# Side-chain changes in a nanobody designed against a YajG family lipoprotein

The target is a YajG family lipoprotein from Psychromonas.

Target sequence: MTYLLLKKAYRAILITSTVLLMACSTSPTSVQLQPELSFKKTEPLMGSLIWGVHSQDQRIAHYLIAIENGDNENAARLVNESRNSRVIIEKVLQEQWIKQGLAIQADSANIIDIQLIKLLAEVEQNSLTYKIDSNIIIKVKLHADNKIFNKTFNSRFGEEGVFTADVEKVTKQLNDQLSQLLTEILHDSELNAKLQKI

Starting nanobody, numbered sequentially along the chain: QVQLQESGGGLVQAGGSLRLSCAASGRTFSILHFGWFRQAPGTEREFVAAIYWDDGDTYYADSVKGRFTISIDKAKNTVYLQMNSLKPEDTAVYYCAAFVRVSGTRAKRYWGQGTQVTVSS

Predicted structure:
Amino acid sequence: MTYLLLKKAYRAILITSTVLLMACSTSPTSVQLQPELSFKKTEPLMGSLIWGVHSQDQRIAHYLIAIENGDNENAARLVNESRNSRVIIEKVLQEQWIKQGLAIQADSANIIDIQLIKLLAEVEQNSLTYKIDSNIIIKVKLHADNKIFNKTFNSRFGEEGVFTADVEKVTKQLNDQLSQLLTEILHDSELNAKLQKI
Amino acid sequence: QVQLQESGGGLVQAGGSLRLSCAASGRTFSILHFGWFRQAPGTEREFVAAIYWDDGDTYYADSVKGRFTISIDKAKNTVYLQMNSLKPEDTAVYYCAAFVRVSGTRAKRYWGQGTQVTVSS
Repeated sequence: MTYLLLKKAYRAILITSTVLLMACSTSPTSVQLQPELSFKKTEPLMGSLIWGVHSQDQRIAHYLIAIENGDNENAARLVNESRNSRVIIEKVLQEQWIKQGLAIQADSANIIDIQLIKLLAEVEQNSLTYKIDSNIIIKVKLHADNKIFNKTFNSRFGEEGVFTADVEKVTKQLNDQLSQLLTEILHDSELNAKLQKI
Repeated sequence: QVQLQESGGGLVQAGGSLRLSCAASGRTFSILHFGWFRQAPGTEREFVAAIYWDDGDTYYADSVKGRFTISIDKAKNTVYLQMNSLKPEDTAVYYCAAFVRVSGTRAKRYWGQGTQVTVSS
């Protein structure tokens, strides 16, 4: 197992907690999420508030995929993010709110706080099958005029498959799941009402 | 308060170009950003492009990205929309908007009167 500390393994990505063996094939040790919004038409946000957009990364760890072999004692294989997903999520949401006409200025006392709580695909890999359990949790908190509003958005995806889980397929599924959740956030009528008038 | 005066609309053949202008006057020192919006008959007003005053960051609707360019001339308090490779689907009344800071936490949106753009096939 420790043979994965060879210099070639060092050039991929540092995975210090699970120093894991890759057998005869090369798999990505990091992946990039690039969410795409699923709706084309945007409804204007016509409020008078100036919002500052901020985010917090409240995840326990920043790996996106954890693959555990259910049949043996080897440590889980971890796939890290190549870019910070908190930053990506903040940029996607902020850009879309600007397009919908929201006034945004970073130094405003009115705060949109995007809290990334969970973004993880967990894979249980057995000899002939695998199971995927992917969870995303994002909390949006609004603070303006001494008023607070918050709403938690959840997405959970499960799938079973045959043979070996493909990291690229799992990444695409997680990316699609994130894209759908961000679309749900942007489409949420309760949040949109509060953004215009808290 | 801010007044916005649009110009540059008209009739153009598909594939052609137009440049819209919007001149701001009045209390313009608090402008946060300009936007262009459009509205075709029987539709809601939709976002086209925005440009932030301080850093010049630009934002475009997906339907116009790569064809339209928003820009500002700070000395003239004027925002422009260069529209290239025009399509019949771009036919609409185009509105300039300015978002003007009125306090540390509030802004007011001002609109121009609109200028008609018609793209014929």

All structures here are computed, and the effect of each mutation is inferred from them rather than measured.

## Binder position 106 and the target's Ser48 loop

In the first round, predicted binding with D54S + R106E worsens sharply, and the binder has no reliable placement. Its Arg106, in CDR3, had hydrogen bonded to target Ser48, rested against Leu49 and formed a salt bridge with Asp145. Binder Asp54, in CDR2, had no lasting contact. The charge reversal is the more obvious suspect, but this pair cannot separate the two mutations.

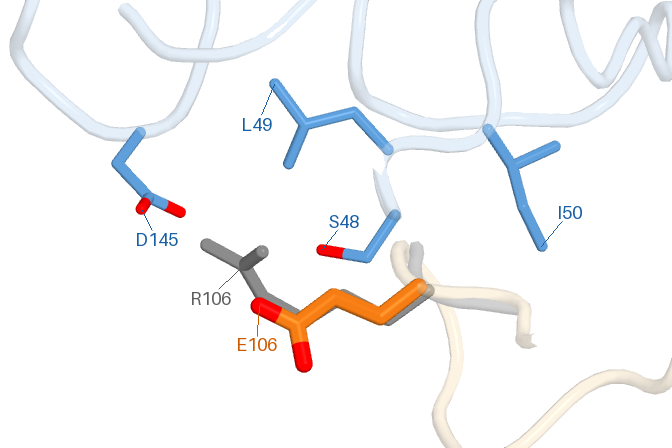
R106E beside target Ser48, Leu49, Ile50 and Asp145, with the old side chain in gray, the new one in orange and target residues in blue. The close-ups each come from a single predicted structure, whose polar contacts are dashed; only those that persist from model to model count as bonds in the text.

With R106Y in place, predicted binding falls steeply from that of the starting design, which remains the incumbent. No dependable complex emerges. Tyrosine can donate a hydrogen bond, but its rigid, neutral ring probably cannot reproduce arginine's flexible reach across target Ser48, Leu49 and Asp145.

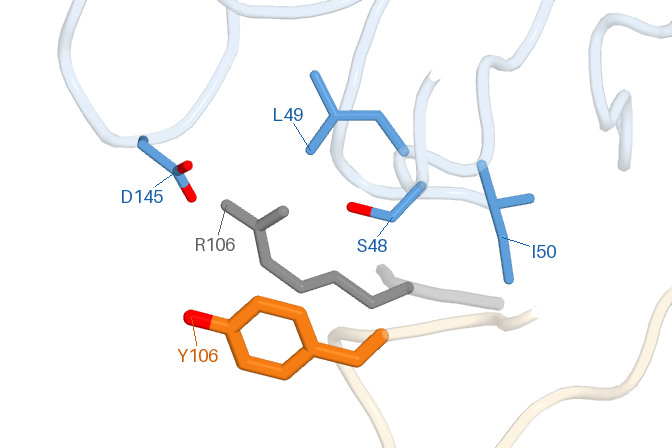
R106Y laid onto the earlier design's pose, near target Ser48, Leu49, Ile50 and Asp145.

For R106E alone, the prediction is that binding is down. Binder Glu106 only grazes target Ser48, Leu49 and Ile50, and both the hydrogen bond and the salt bridge are gone. A new hydrogen bond from binder Tyr52 to the backbone of target Ile104 does not compensate. The decline is milder than in the first round, so D54S may have contributed there. Arg106 stays.

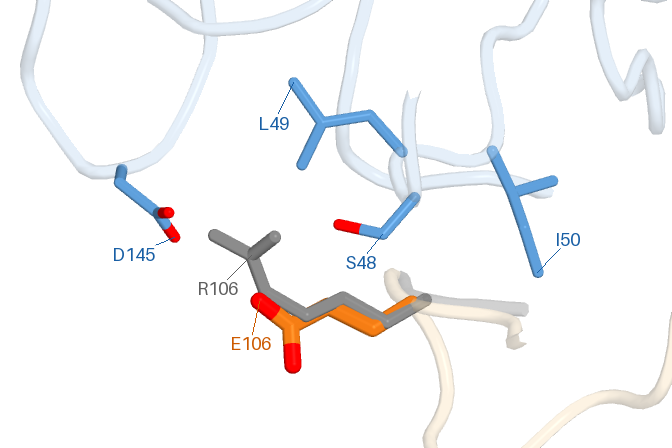
R106E with target Ser48, Leu49, Ile50 and Asp145.

## The loops around target Ile50

Following G104R, the modelled complex is more stable, and this design becomes the incumbent. Binder Gly104, in CDR3, had brushed target Ile50 and Ser108, and arginine has similarly faint contact with Ile50 and Ala109. Elsewhere, binder Tyr52 gains a hydrogen bond to the backbone of target Ile104, and binder Arg106 settles against Ser48, while binder Asp62 loses its salt bridge with target Lys99. The benefit may be indirect, since replacing glycine restricts a loop's flexibility.

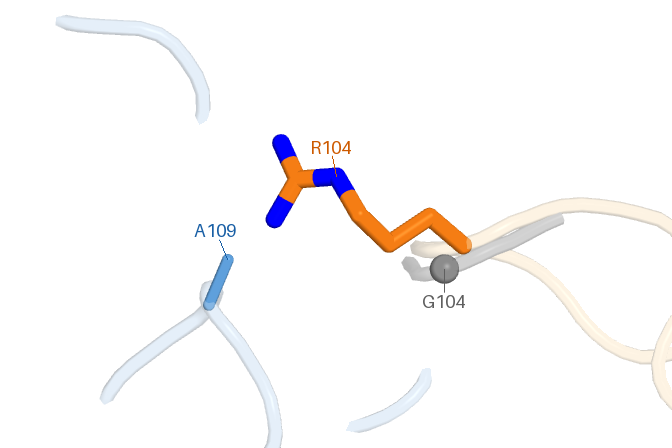
G104R next to target Ala109.

With L32I + R109W, the binder is predicted to hold the target far less tightly, and its position becomes uncertain. Binder Leu32, in CDR1, had lain against target Ile50. Binder Arg109, in CDR3, had touched target Met46 and hydrogen bonded to the backbones of Leu45 and Gly101. Tryptophan is bulkier and has fewer donors for backbone carbonyls, which could explain the loss, although L32I may share the blame.

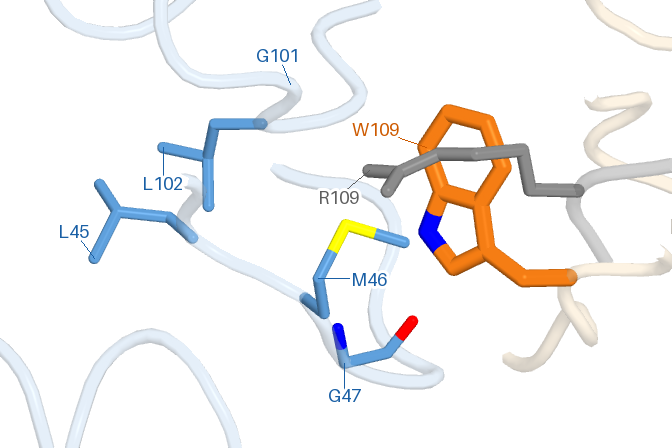
R109W among target Leu45, Met46, Gly47, Gly101 and Leu102.

Computed binding with R101W + T105G worsens. Both positions are in CDR3. Binder Trp101 keeps the arginine's contact with target Ile50 and adds Gln105. Binder Gly105 retains the threonine's backbone hydrogen bonds to target Ile50 and Asn110, but no longer nestles against Asn110. Elsewhere, binder Asp62 regains its salt bridge, while binder Phe99 and Trp111 meet target Ala103 and Met46, respectively. These added contacts do not account for the decline, though glycine may loosen the loop.

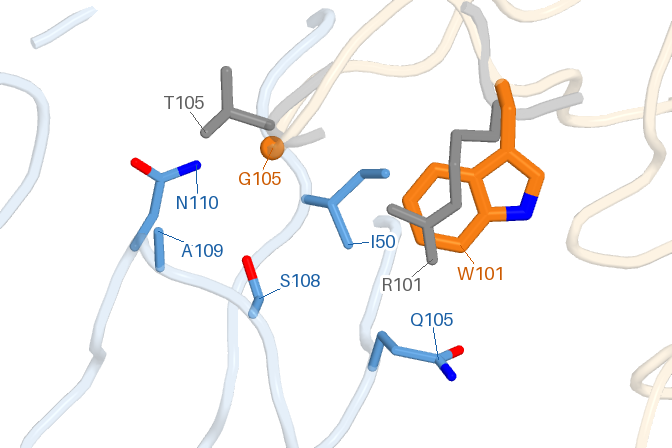
R101W + T105G with target Ile50, Gln105, Ser108, Ala109 and Asn110.

With D54Q + T105S in place, predicted binding stays about level, and the incumbent is retained. In the incumbent, binder Asp54 hydrogen bonds to target Gln105, whereas glutamine finds no steady partner. Binder Ser105 preserves the backbone bonds to target Ile50 and Asn110 while giving up threonine's snug fit against Asn110. Neither lost contact seems essential, unless the mutations offset each other.

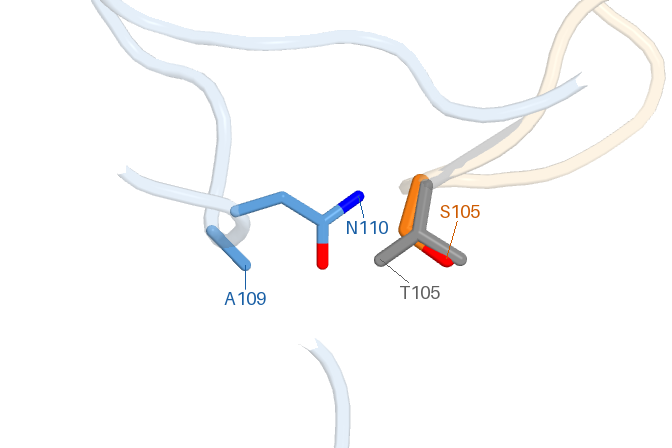
T105S beside target Ala109 and Asn110.

The forecast for L32D + D54L is that binding is far down, with no trustworthy arrangement of the two proteins. Binder position 32 trades a hydrophobic contact with target Ile50 for a charge, and position 54 can no longer hydrogen bond to target Gln105 through its side chain. Because the previous round tolerated losing that bond, aspartate beside Ile50 is the likelier cause, though it is not tested alone.

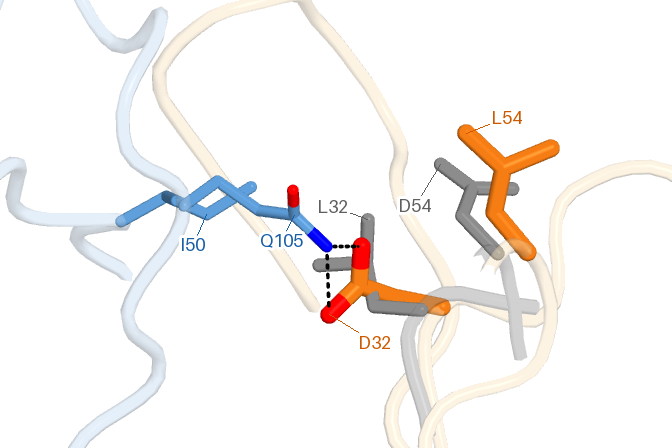
L32D + D54L near target Ile50 and Gln105.

## Binder position 59 and the target helix

Following Y59E, the complex is predicted to be much less stable, and the binder finds no convincing pose. Its Tyr59, in CDR2, had rested on target Glu95 and Ile98. Glutamate removes the broad ring and would bring a negative charge near Glu95, so both poorer packing and repulsion are plausible.

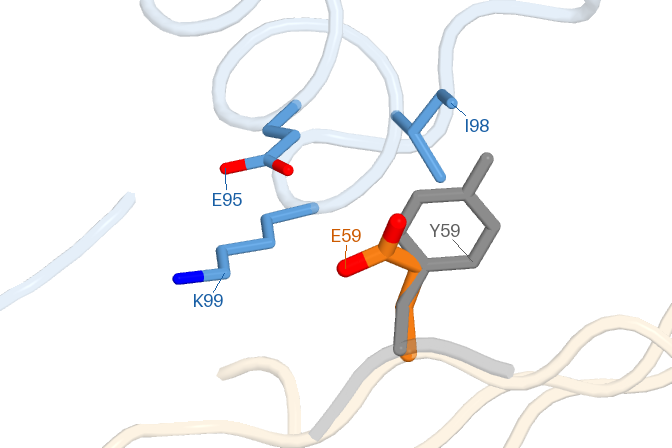
Y59E by target Glu95, Ile98 and Lys99.

With Y59F, the binder appears in the prediction to bind less tightly. Phenylalanine still covers target Glu95 and Ile98, and the smaller penalty suggests that the ring supplies much of what this position needs. The missing hydroxyl also seems to matter, although the incumbent's contacts do not show why. Tyr59 is kept.

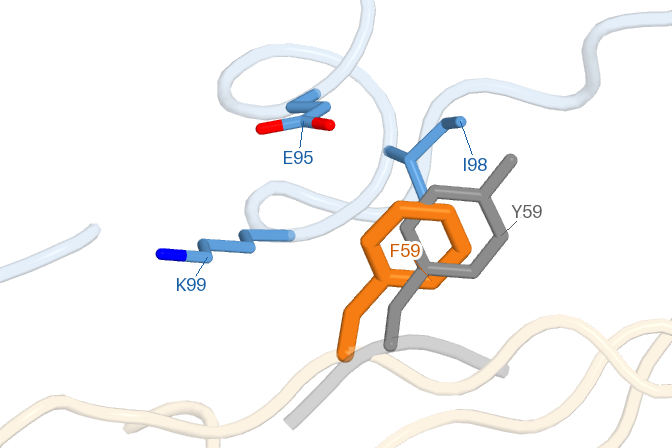
Y59F against target Glu95, Ile98 and Lys99.

## CDR3 along the target's Ser48 and Gly101 loops

Predicted binding with R106Y, now made on the incumbent carrying G104R, worsens greatly, and again no clear placement results. Here binder Arg106 hydrogen bonds to target Ser48 and lies along Ser48 and Leu49, without a steady salt bridge to Asp145. Its value therefore seems to include its shape and hydrogen bonding as well as its charge.

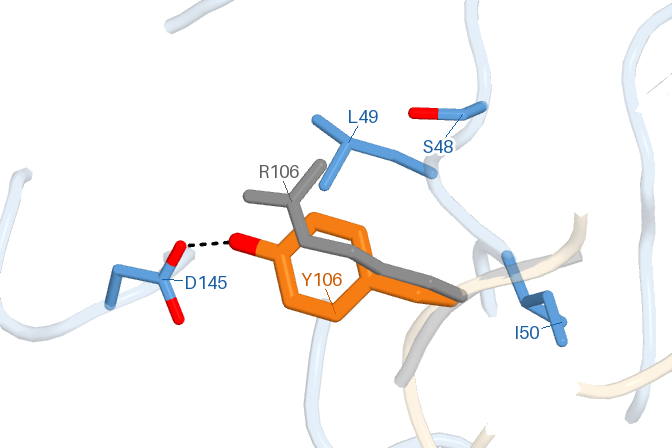
R106Y alongside target Ser48, Leu49, Ile50 and Asp145.

With A107Q in place, computed binding falls heavily and the docking becomes unreliable. Binder Ala107 had joined its backbone to that of target Ser48 by a hydrogen bond while tucking against Ile50. Such close approach leaves little room, and the longer, polar glutamine probably pushes the chains apart.

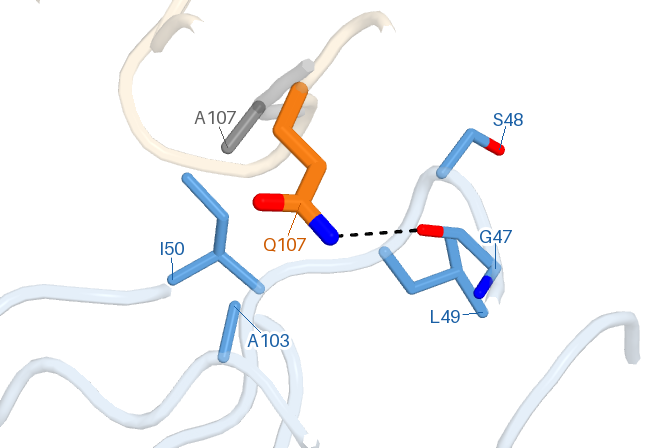
A107Q amid target Gly47, Ser48, Leu49, Ile50 and Ala103.

For F99W, the prediction is that binding is up by a wide margin, making this the new incumbent. Binder Phe99, in CDR3, had contacted only target Gly101. Tryptophan keeps that contact, extends to Ala103 and hydrogen bonds to the Gly101 backbone, although binder Thr105 stops leaning on target Asn110. The larger ring and its NH donor appear well suited to small residues that leave their backbone exposed.

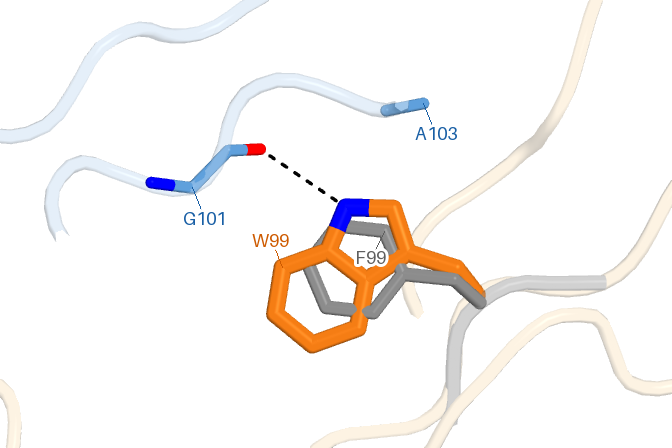
F99W with target Gly101 and Ala103.

## The surface from target Ile98 to Gln105

Following L32I, the modelled complex is less stable, and the mutation is discarded. Isoleucine meets target Ile50 and Gln105, as binder Leu32 does in the incumbent. Binder Arg101 even gains a hydrogen bond to target Gln105, and binder Thr105 returns to Asn110. The contacts leave the decline unexplained, though branching nearer the backbone may alter the fit of CDR1.

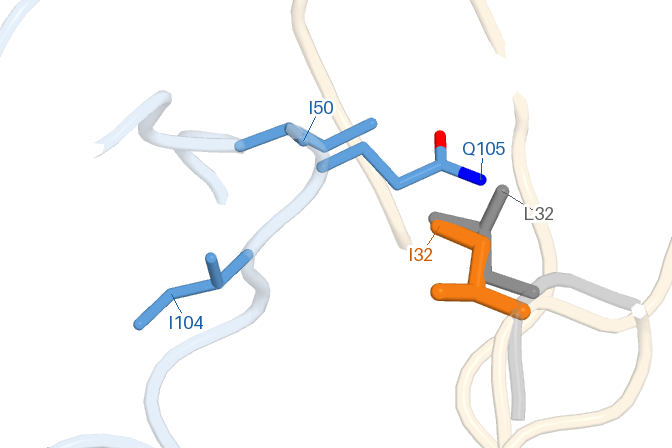
L32I next to target Ile50, Ile104 and Gln105.

With D57S, the binder is expected to bind about as tightly as before, and the incumbent stands. Neither aspartate nor serine at this CDR2 position makes a lasting contact with the target, which is consistent with a site outside the working interface.

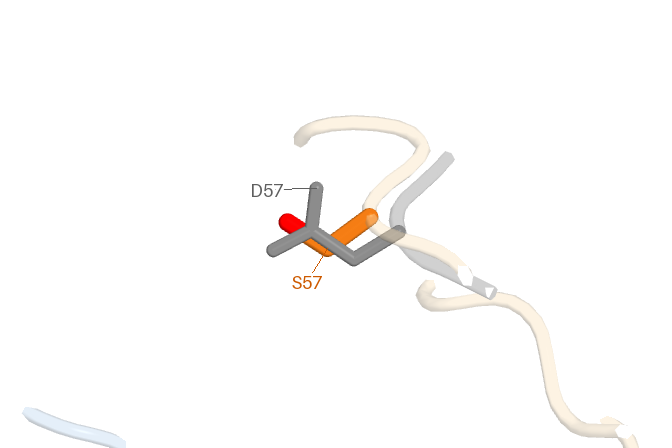
D57S, with no target residue close enough to be drawn.

Predicted binding with Y52L + W99L improves, and the pair is carried forward. Binder Leu52, in CDR2, keeps the contact with target Ile98 but loses tyrosine's hydrogen bond to the Ile104 backbone. Binder Leu99 retains target Ala103 while relinquishing Gly101, and binder Arg109 loses its bond to the backbone of target Leu45. Meanwhile binder His33, in CDR1, comes against target Ile98 and Ala103 and takes over the hydrogen bond to Ile104. The smaller side chains may make room for this histidine, but neither mutation can be credited alone.

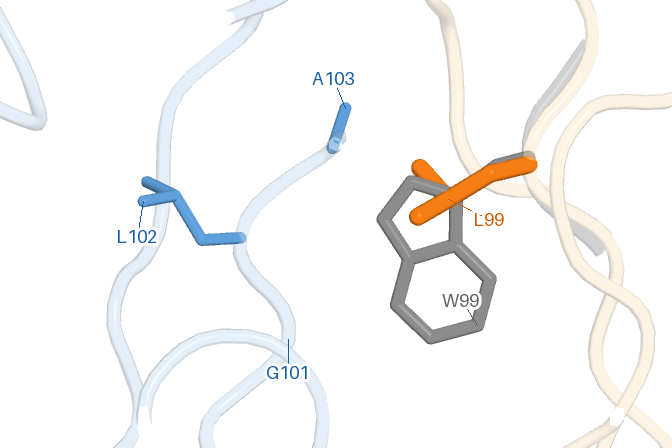
W99L beside target Gly101, Leu102 and Ala103.

With L32V + R104P in place, predicted binding stays roughly level, so the incumbent is unchanged. The shorter binder Val32 keeps target Gln105 but loses Ile50. Binder Pro104 only skims target Ile50, where arginine had skimmed both Ile50 and Ala109, and binder Tyr59 gains a hydrogen bond to target Gln94. Tolerance of proline fits the idea that position 104 shapes the loop, although opposing effects of the two mutations cannot be excluded.

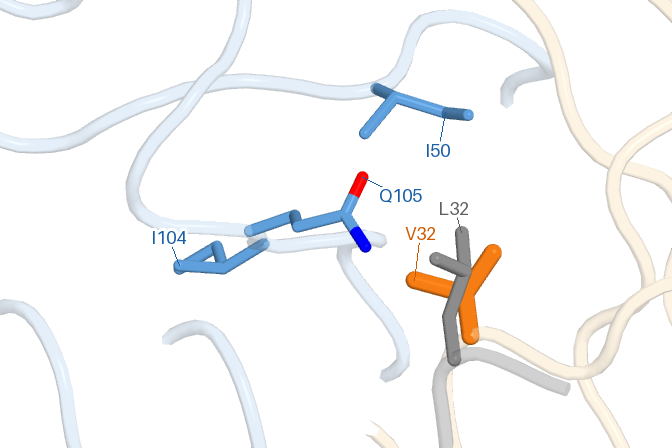
L32V near target Ile50, Ile104 and Gln105.

## The interface as a whole

The best design carries Y52L + F99L + G104R, with position 99 having passed through tryptophan. Its predicted binding is far better than that of the starting nanobody, and its interface is modelled with confidence.

Final sequence: QVQLQESGGGLVQAGGSLRLSCAASGRTFSILHFGWFRQAPGTEREFVAAILWDDGDTYYADSVKGRFTISIDKAKNTVYLQMNSLKPEDTAVYYCAALVRVSRTRAKRYWGQGTQVTVSS

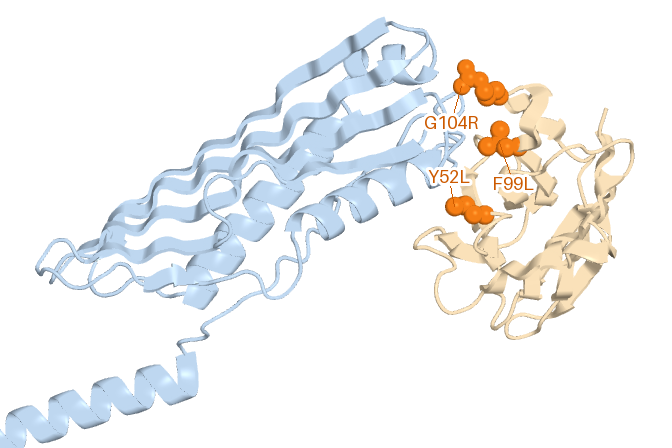
The whole final complex, with the target in pale blue, the binder in pale orange and the side chains that differ from the start as orange spheres.

The predictions favor a CDR3 that lies closely along target Ser48 to Ile50, held by backbone hydrogen bonds from binder positions 105 and 107. They favor a small alanine at 107 and arginine at 106. They also support keeping binder Arg101 by target Ile50 and Gln105, and Arg109 at the Gly101 backbone, although those two were changed only in pairs. Binder position 104 does better with arginine than glycine, apparently without needing a firm contact.

Across target Glu95, Ile98 and Ala103, the preference is for hydrophobic coverage with well-placed hydrogen bond donors. Tyrosine is the best residue tried at binder position 59. Tryptophan outperforms phenylalanine at 99 when 52 is tyrosine, but leucines at both do better still, with binder His33 reaching the backbone of target Ile104. Leucine remains the safest choice at binder position 32, whereas 57 accepts serine as readily as aspartate.

The changes disfavored by the predictions are glutamate or tyrosine at binder position 106, glutamine at 107, glutamate or phenylalanine at 59, and isoleucine at 32. Paired mutations also cast doubt on aspartate at 32, tryptophan at 109, and the combination of tryptophan at 101 with glycine at 105.